# Varying a minibinder against LSm5

A leucine on an exposed strand of U6 snRNA-associated Sm-like protein LSm5 lay in the middle of this binding site. A 93-residue minibinder paired a strand with its backbone and covered its side chain with residues from both that strand and a helix. All structures described here were computer models of the two proteins together, and every outcome was predicted from them rather than measured.

Target sequence: MATSTSTNPNTLLPLELIDKCIGSKIWVIMKNDKEIVGTLTGFDDYVNMVLEDVVEYENTADGKRMTKLDTILLNGNHITMLVPGGEGPEI

Starting binder sequence: PINFELPFELENGKYLKIIMAVDKNGEEEDDDEEIDDDEPESLKRFLKLALKKAKRLLRLFLKASGEISEERLKKKLKKYKKRFKRVYKKYNN

A model of the two together, with the target as the first chain:
Amino acid sequence: MATSTSTNPNTLLPLELIDKCIGSKIWVIMKNDKEIVGTLTGFDDYVNMVLEDVVEYENTADGKRMTKLDTILLNGNHITMLVPGGEGPEI
Amino acid sequence: PINFELPFELENGKYLKIIMAVDKNGEEEDDDEEIDDDEPESLKRFLKLALKKAKRLLRLFLKASGEISEERLKKKLKKYKKRFKRVYKKYNN
Repeated sequence: MATSTSTNPNTLLPLELIDKCIGSKIWVIMKNDKEIVGTLTGFDDYVNMVLEDVVEYENTADGKRMTKLDTILLNGNHITMLVPGGEGPEI
Repeated sequence: PINFELPFELENGKYLKIIMAVDKNGEEEDDDEEIDDDEPESLKRFLKLALKKAKRLLRLFLKASGEISEERLKKKLKKYKKRFKRVYKKYNN
């Protein structure tokens, strides 16, 4: 028997995958061509995430630039791809 | 959608950034917050959506860390409301 529930069709990320990343580094690719790597400390059913000890990578015409941040609260609608255990883009 | 990067300074001097996007045509659940401003309905709808998203993110952080209080959360949302309004008007000029 199939239980089908329509959910947010534009940004479907497996919660099971995200749950496995709690306490670990995750590489997040965002819709604005920015990427972040940080330790996932919390998330919710909407794929809002708390990331700590974060490195943010910005794509510029001259290459990637890095910015270090303590904490980012990220809304799931902003995410294009998640890479569990990822170390981020090569510089 | 309009993208926001919202600063939040913690009491211990640490800094966090909230990253979110709000769709101008997004649907709202208008069950809890009223916007008392004499502003157009489209702006009021946008503000409700933006504040709901920011509130949800801050509540997640509160649950995950306990580093903020409900009082501080409400105070920051008032500040973010002004920023959401300013940015919205910029995109509609």

The binder's second strand formed backbone hydrogen bonds along the target from Asp70 to Asn75, a stretch that included the central leucine, Leu73. Its first helix lay over the neighboring surface, where binder Leu60 rested against target residues including Phe43, Met49 and Val50. Its first strand reached target Lys34 and His78. Each trial mutated the best design so far and was judged against it.

## Trial 1: Leu58Asp

Binder Leu58, a helix residue that only grazed target Leu73, became aspartate. The variant scored far below the starting design and could not be placed reliably on the target. So faint a contact hardly explained the loss; more likely, the leucine supported the binder's own packing, which a charged group would disturb.

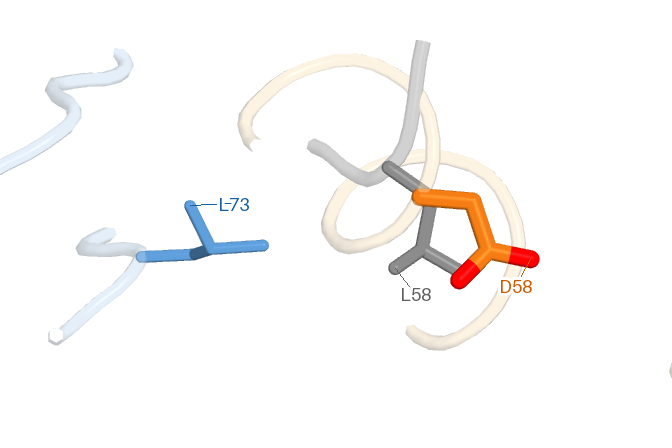
Leu58Asp is overlaid on the earlier pose near target Leu73, with the old side chain gray, the new one orange and the target blue. In every panel, a dashed line is a polar contact in that particular model; the text goes by what most predictions agree on, which may be fewer bonds.

## Trial 2: Arg56Tyr

Tyrosine replaced Arg56, which reached from the binder's helix to lie against target Tyr46. The modelled interaction got weaker, and the mutation was dropped. The binding arrangement became uncertain, perhaps because a broad, rigid ring fitted poorly beside this target loop.

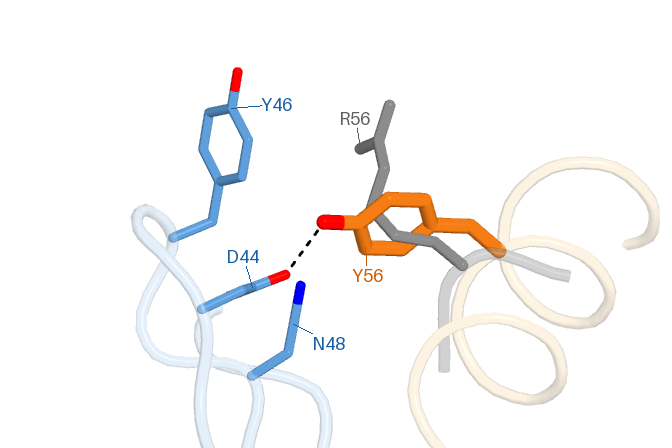
Arg56Tyr is shown with target Asp44, Tyr46 and Asn48.

## Trial 3: Leu16Tyr

On the binder's second strand, Leu16 packed against target Thr71 and Leu73. Changing it to tyrosine put the design far below the start, with no dependable model of the complex. The space beside the paired strands was probably too tight for a large ring with a polar tip.

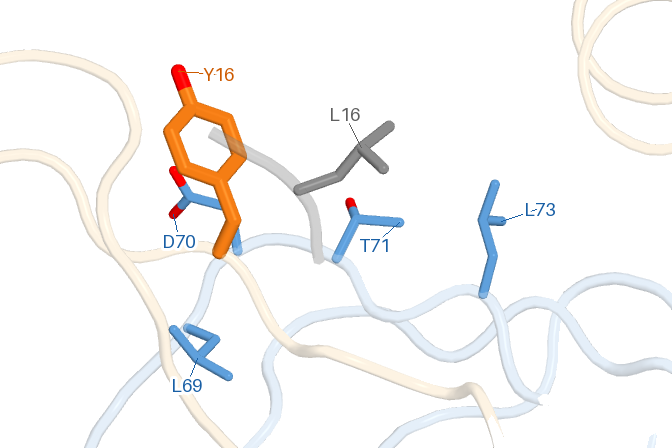
Leu16Tyr is overlaid on the earlier pose beside target Leu69, Asp70, Thr71 and Leu73.

## Trial 4: Phe61Leu

Binder Phe61, which extended from the helix onto target Val50, Thr71 and Leu73, was exchanged for leucine. The modelled interaction became much weaker, and the binder's position was left in doubt. Hydrophobic character alone seemed insufficient: leucine may have lacked the reach and flat face needed to cover this patch.

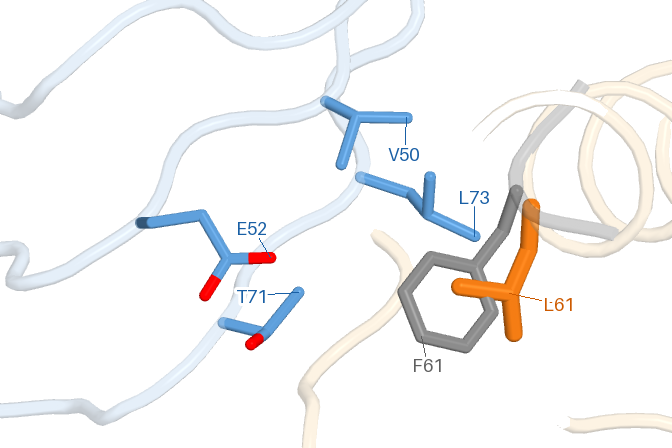
Phe61Leu appears among target Val50, Glu52, Thr71 and Leu73.

## Trial 5: Lys17Val

Valine took the place of Lys17 in the binder's second strand. The lysine had formed a salt bridge with target Glu56, leaned on Leu69 and shared backbone hydrogen bonds with Thr71 and Leu73. This variant scored far below the start and gave no trustworthy complex. Although valine generally suits strands, it probably could not replace a long side chain offering both nonpolar contact and positive charge.

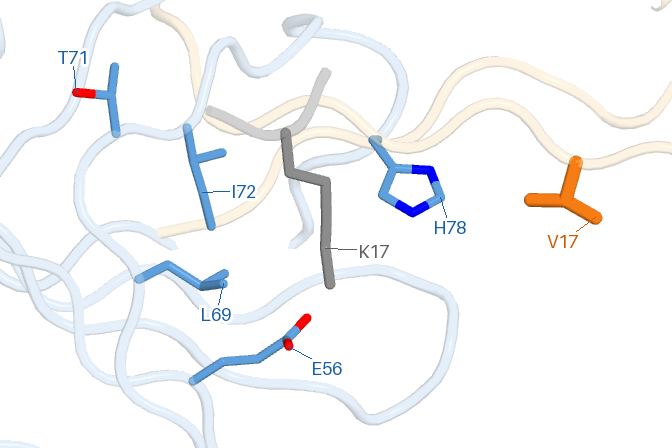
Lys17Val is overlaid on the earlier pose with target Glu56, Leu69, Thr71, Ile72 and His78.

## Trial 6: Glu5Lys

This mutation reversed the charge of Glu5 on the binder's first strand, which paired with target Lys34 while lying near the like-charged Glu56. A large weakening of the modelled interaction followed, with no clear docking arrangement. Repulsion between the new lysine and target Lys34 was one plausible cause.

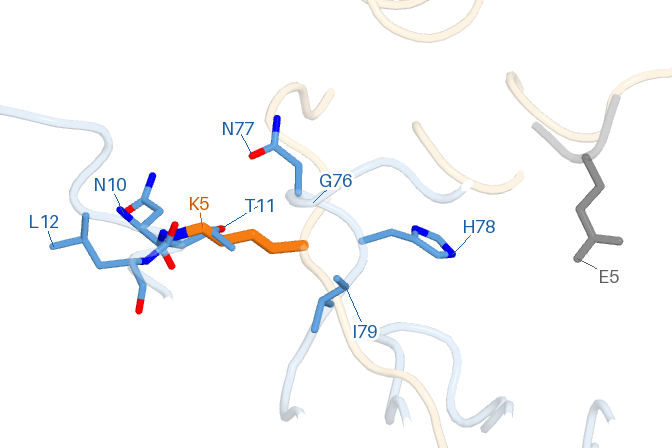
Glu5Lys is overlaid on the earlier pose, with target residues including Asn10, Leu12, Asn77 and His78.

## Trial 7: Ile18Val

Binder Ile18, a second-strand residue touching target Leu73, was trimmed to valine. The result scored below the starting design, which remained the best design so far. Valine still touched Leu73, but neighboring binder Ile19 lost its contact with target Met30. Removing a methyl group may have shifted how the strand sat.

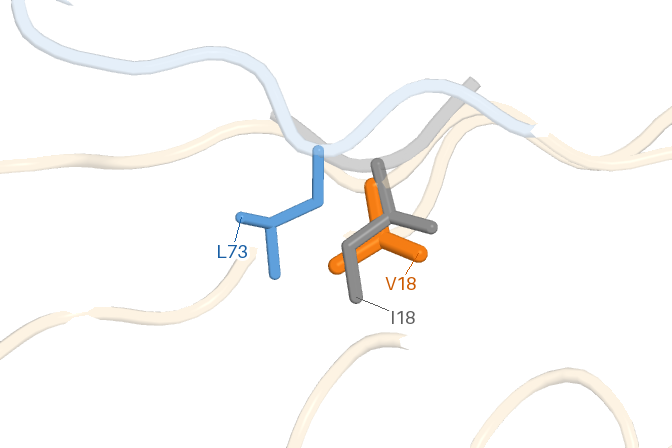
Ile18Val is shown against target Leu73.

## Trial 8: Ala64Val

Ala64 in the binder's helix, scarcely in reach of target Thr41 and Val50, was enlarged to valine. The modelled interaction got stronger, and this became the best design so far. Valine packed against Thr41, suggesting that its extra methyl groups filled a small gap at the rim of the interface.

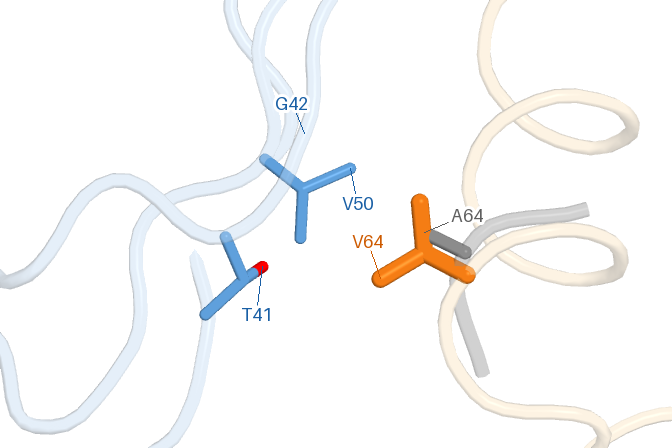
Ala64Val appears with target Thr41, Gly42 and Val50.

## Trial 9: Arg56Ile

In the design carrying Val64, binder Arg56 both touched target Tyr46 and hydrogen-bonded to it. Isoleucine at this position scored about the same and was not adopted. It only brushed target Asp44 and Asn48, while binder Leu57 lost contact with target Leu74. The arginine's contacts thus seemed dispensable, and the earlier tyrosine result more likely reflected the ring's poor fit.

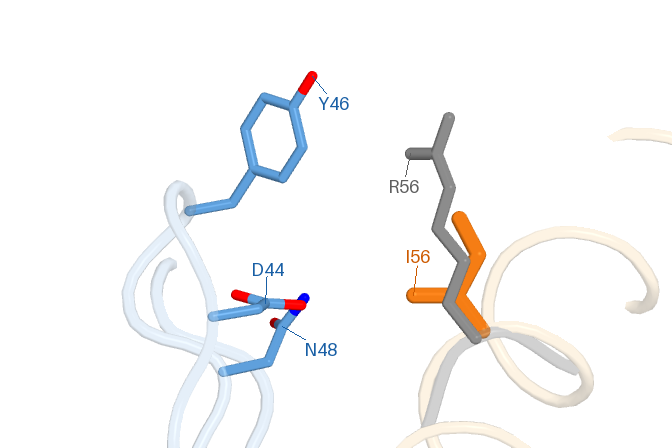
Arg56Ile is shown near target Asp44, Tyr46 and Asn48.

## Trial 10: Tyr15Lys

Lysine replaced Tyr15 on the binder's second strand, where tyrosine had rested on target Leu69 and made a backbone hydrogen bond to Asp70. The variant scored above the best design so far, so Lys15 was carried forward with Val64. The Leu69 contact disappeared, but the residue now bonded backbone to backbone with target Asp70 and Thr71. Better strand pairing was a likely reason, possibly helped by positive charge near the acidic Asp70.

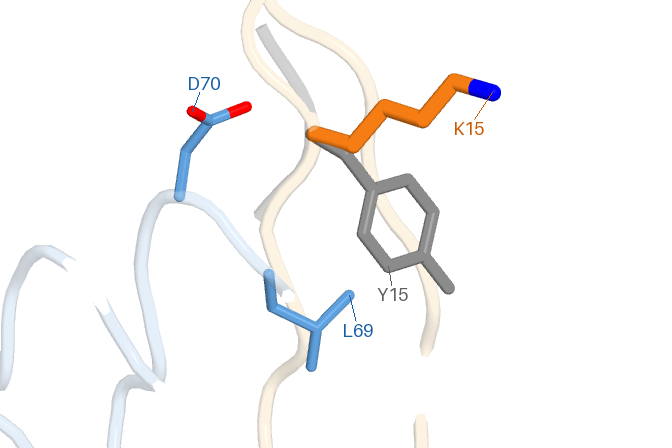
Tyr15Lys appears beside target Leu69 and Asp70.

## Trial 11: Lys17Ser and Leu57Phe

Binder Lys17 became serine, and binder Leu57 became phenylalanine. Besides pairing with the target strand, the lysine had engaged target Glu56 and Leu69 and lain near Lys34; the helix leucine had packed against target Asn48, Leu73 and Leu74. Together the mutations made the modelled interaction much weaker, leaving no reliable placement. A lost salt bridge, crowding by the ring, or both could have been responsible.

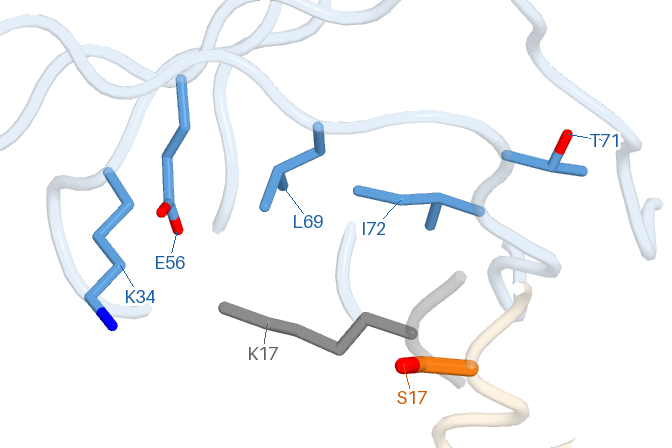
Lys17Ser is shown with target Lys34, Glu56, Leu69, Thr71 and Ile72.

## Trial 12: Met20Asn

Met20, on the binder's second strand and in only glancing contact with target Asn75, was changed to asparagine. The design fell far below the best design so far, and its docking was uncertain. The interface contacts did not explain this, though methionine may have helped hold the binder's fold together.

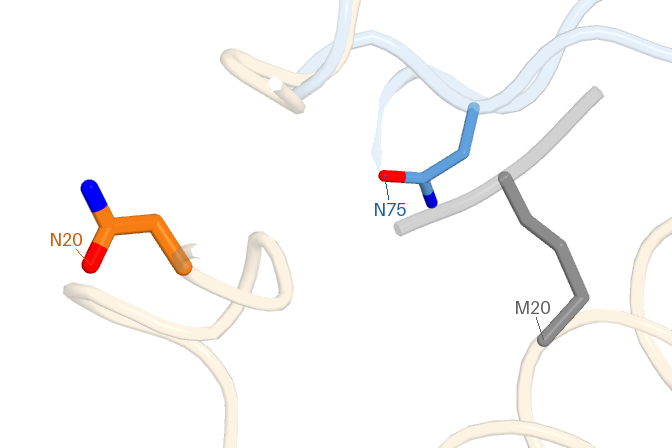
Met20Asn is overlaid on the earlier pose near target Asn75.

## Trial 13: Leu57His

Histidine was substituted for binder Leu57, which sat against target Asn48, Leu73 and Leu74. The modelled interaction weakened sharply, and no convincing complex emerged. A polar ring probably matched this snug spot poorly. A dislike of rings would also fit the Leu57Phe result, although that mutation was never tested alone.

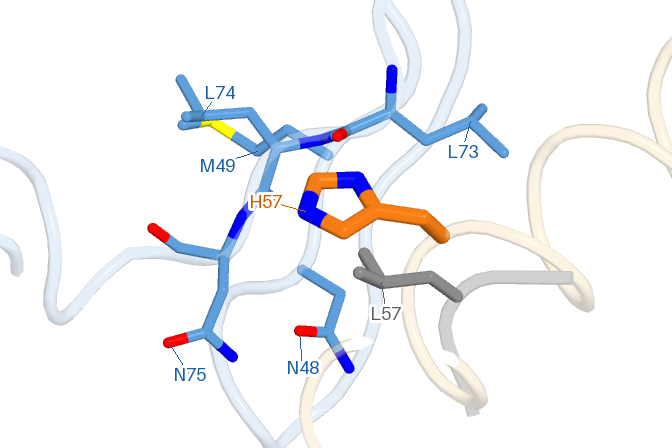
Leu57His is overlaid on the earlier pose among target Asn48, Met49, Leu73, Leu74 and Asn75.

## Trial 14: Leu58Tyr

Binder Leu58, still just skimming target Leu73, was changed to tyrosine. This scored far below the best design so far, and the tyrosine made no consistent contact with the target. With both a small charged residue and a large aromatic one disfavored, leucine's size and nonpolar character seemed to matter, perhaps within the binder itself.

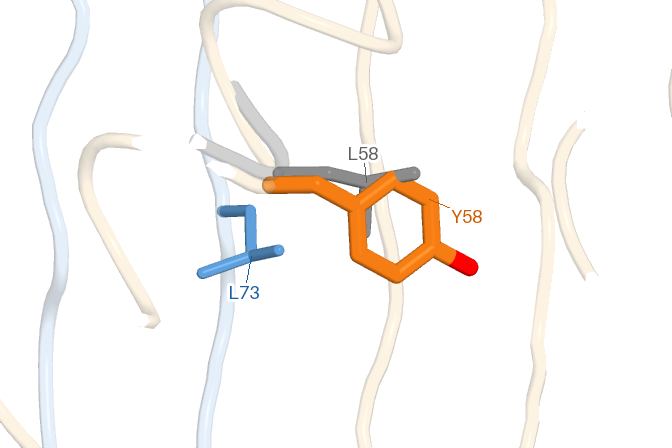
Leu58Tyr appears near target Leu73.

## Trial 15: Val64His

Binder Val64, in contact with target Thr41, gave way to histidine. The modelled interaction got weaker, so valine stayed. Histidine did form a hydrogen bond to the Thr41 backbone and touch target Gly42. Those contacts may not have repaid the cost of removing water from a polar ring and losing valine's compact fit.

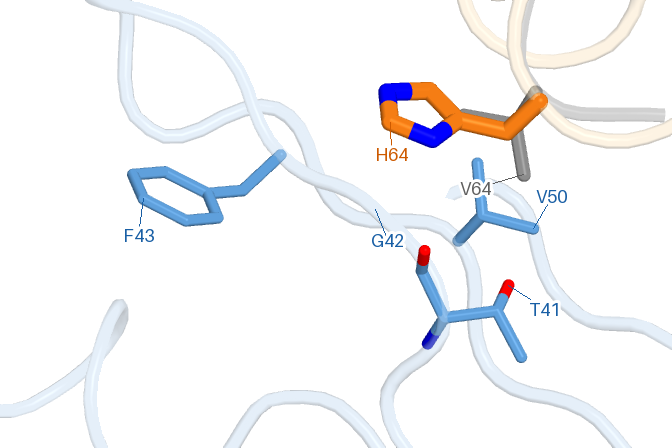
Val64His is shown with target Thr41, Gly42, Phe43 and Val50.

## Trial 16: Glu5Ser

Serine replaced binder Glu5, the salt-bridge partner of target Lys34 and a neighbor of target Glu56. The variant scored about level with the best design so far, and glutamate was retained. Serine had no persistent target contact, while binder Leu57 gained one with target Asn75. Glutamate's attraction and repulsion may have roughly cancelled, which suggested that Glu5Lys suffered more from adding lysine than from losing the bridge.

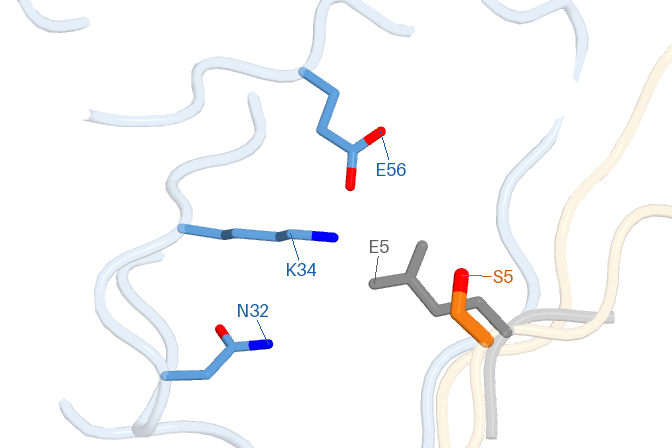
Glu5Ser appears with target Asn32, Lys34 and Glu56.

## Trial 17: Glu27Asn

Glu27, in a binder loop with no lasting target contact, became asparagine. The modelled interaction was essentially unchanged, and the mutation was not kept. Asparagine did not engage the target either, so the position was probably too remote to matter much.

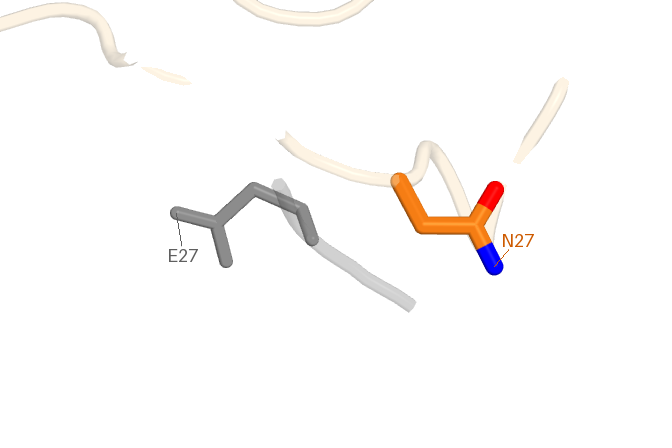
Glu27Asn is shown with the old binder overlaid on the new pose and no target residue close enough to draw.

## Trial 18: Leu16Val and Glu29Asp

Binder Leu16, lying against target Thr71 and Leu73, became valine, while Glu29, a binder loop residue without regular target contact, became aspartate. The pair scored above the best design so far, and both were kept. Val16 touched the same target residues, and Asp29 remained uninvolved. Valine's compactness and preference for strands offered a plausible reason, consistent with the tyrosine result, but the contacts did not show it and neither mutation was tested alone.

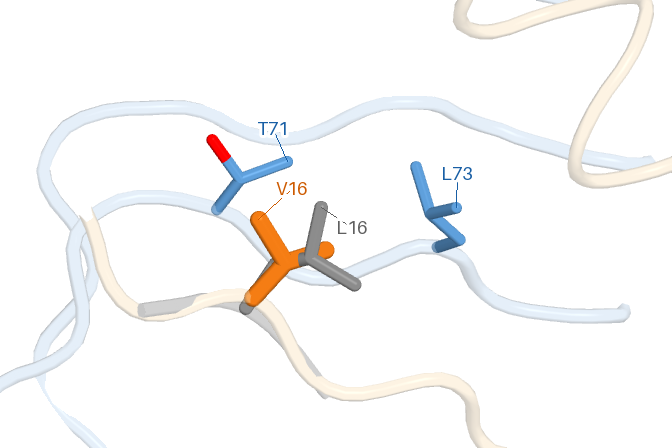
Leu16Val is shown against target Thr71 and Leu73.

## The design with Tyr15Lys, Leu16Val, Glu29Asp and Ala64Val

The best design overall combined these four mutations. It scored far above the starting design, and its interface was predicted with confidence.

Final binder sequence: PINFELPFELENGKKVKIIMAVDKNGEEDDDDEEIDDDEPESLKRFLKLALKKAKRLLRLFLKVSGEISEERLKKKLKKYKKRFKRVYKKYNN

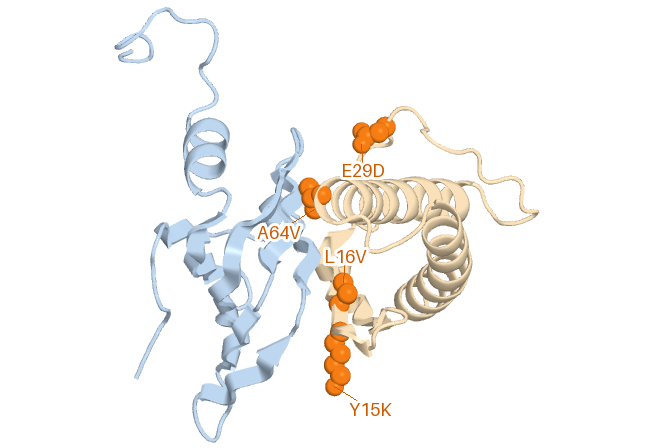
The whole final complex shows the target in pale blue and the binder in pale orange, with side chains that differ from the start as orange spheres.

## What LSm5 wanted from a binder

The predictions favored a binder strand paired with the target backbone from Asp70 to Asn75. Along it, they preferred lysine at binder position 15 near target Asp70, and lysine at 17 reaching target Glu56. Aliphatic residues covered target Leu73: valine or leucine at binder position 16, and isoleucine rather than valine at 18. Binder Ile19, never varied, continued the pairing and packed against target Met30, Ile72 and Leu74.

On the binder's helix, the models favored leucine at 57 and phenylalanine at 61 around target Leu73, with the untested Leu60 covering the adjoining patch. Valine was preferred to alanine or histidine at 64, although its contact with target Thr41 was not evident in the final model. Binder Leu58 and Met20 were worth preserving despite their slight contacts, whereas positions 5, 27 and 56 tolerated some change.

The predictions argued against rings at binder positions 16, 56, 57 and 58, shorter side chains at 17 and 61, polar replacements at 20 and 58, and positive charge at position 5 near target Lys34.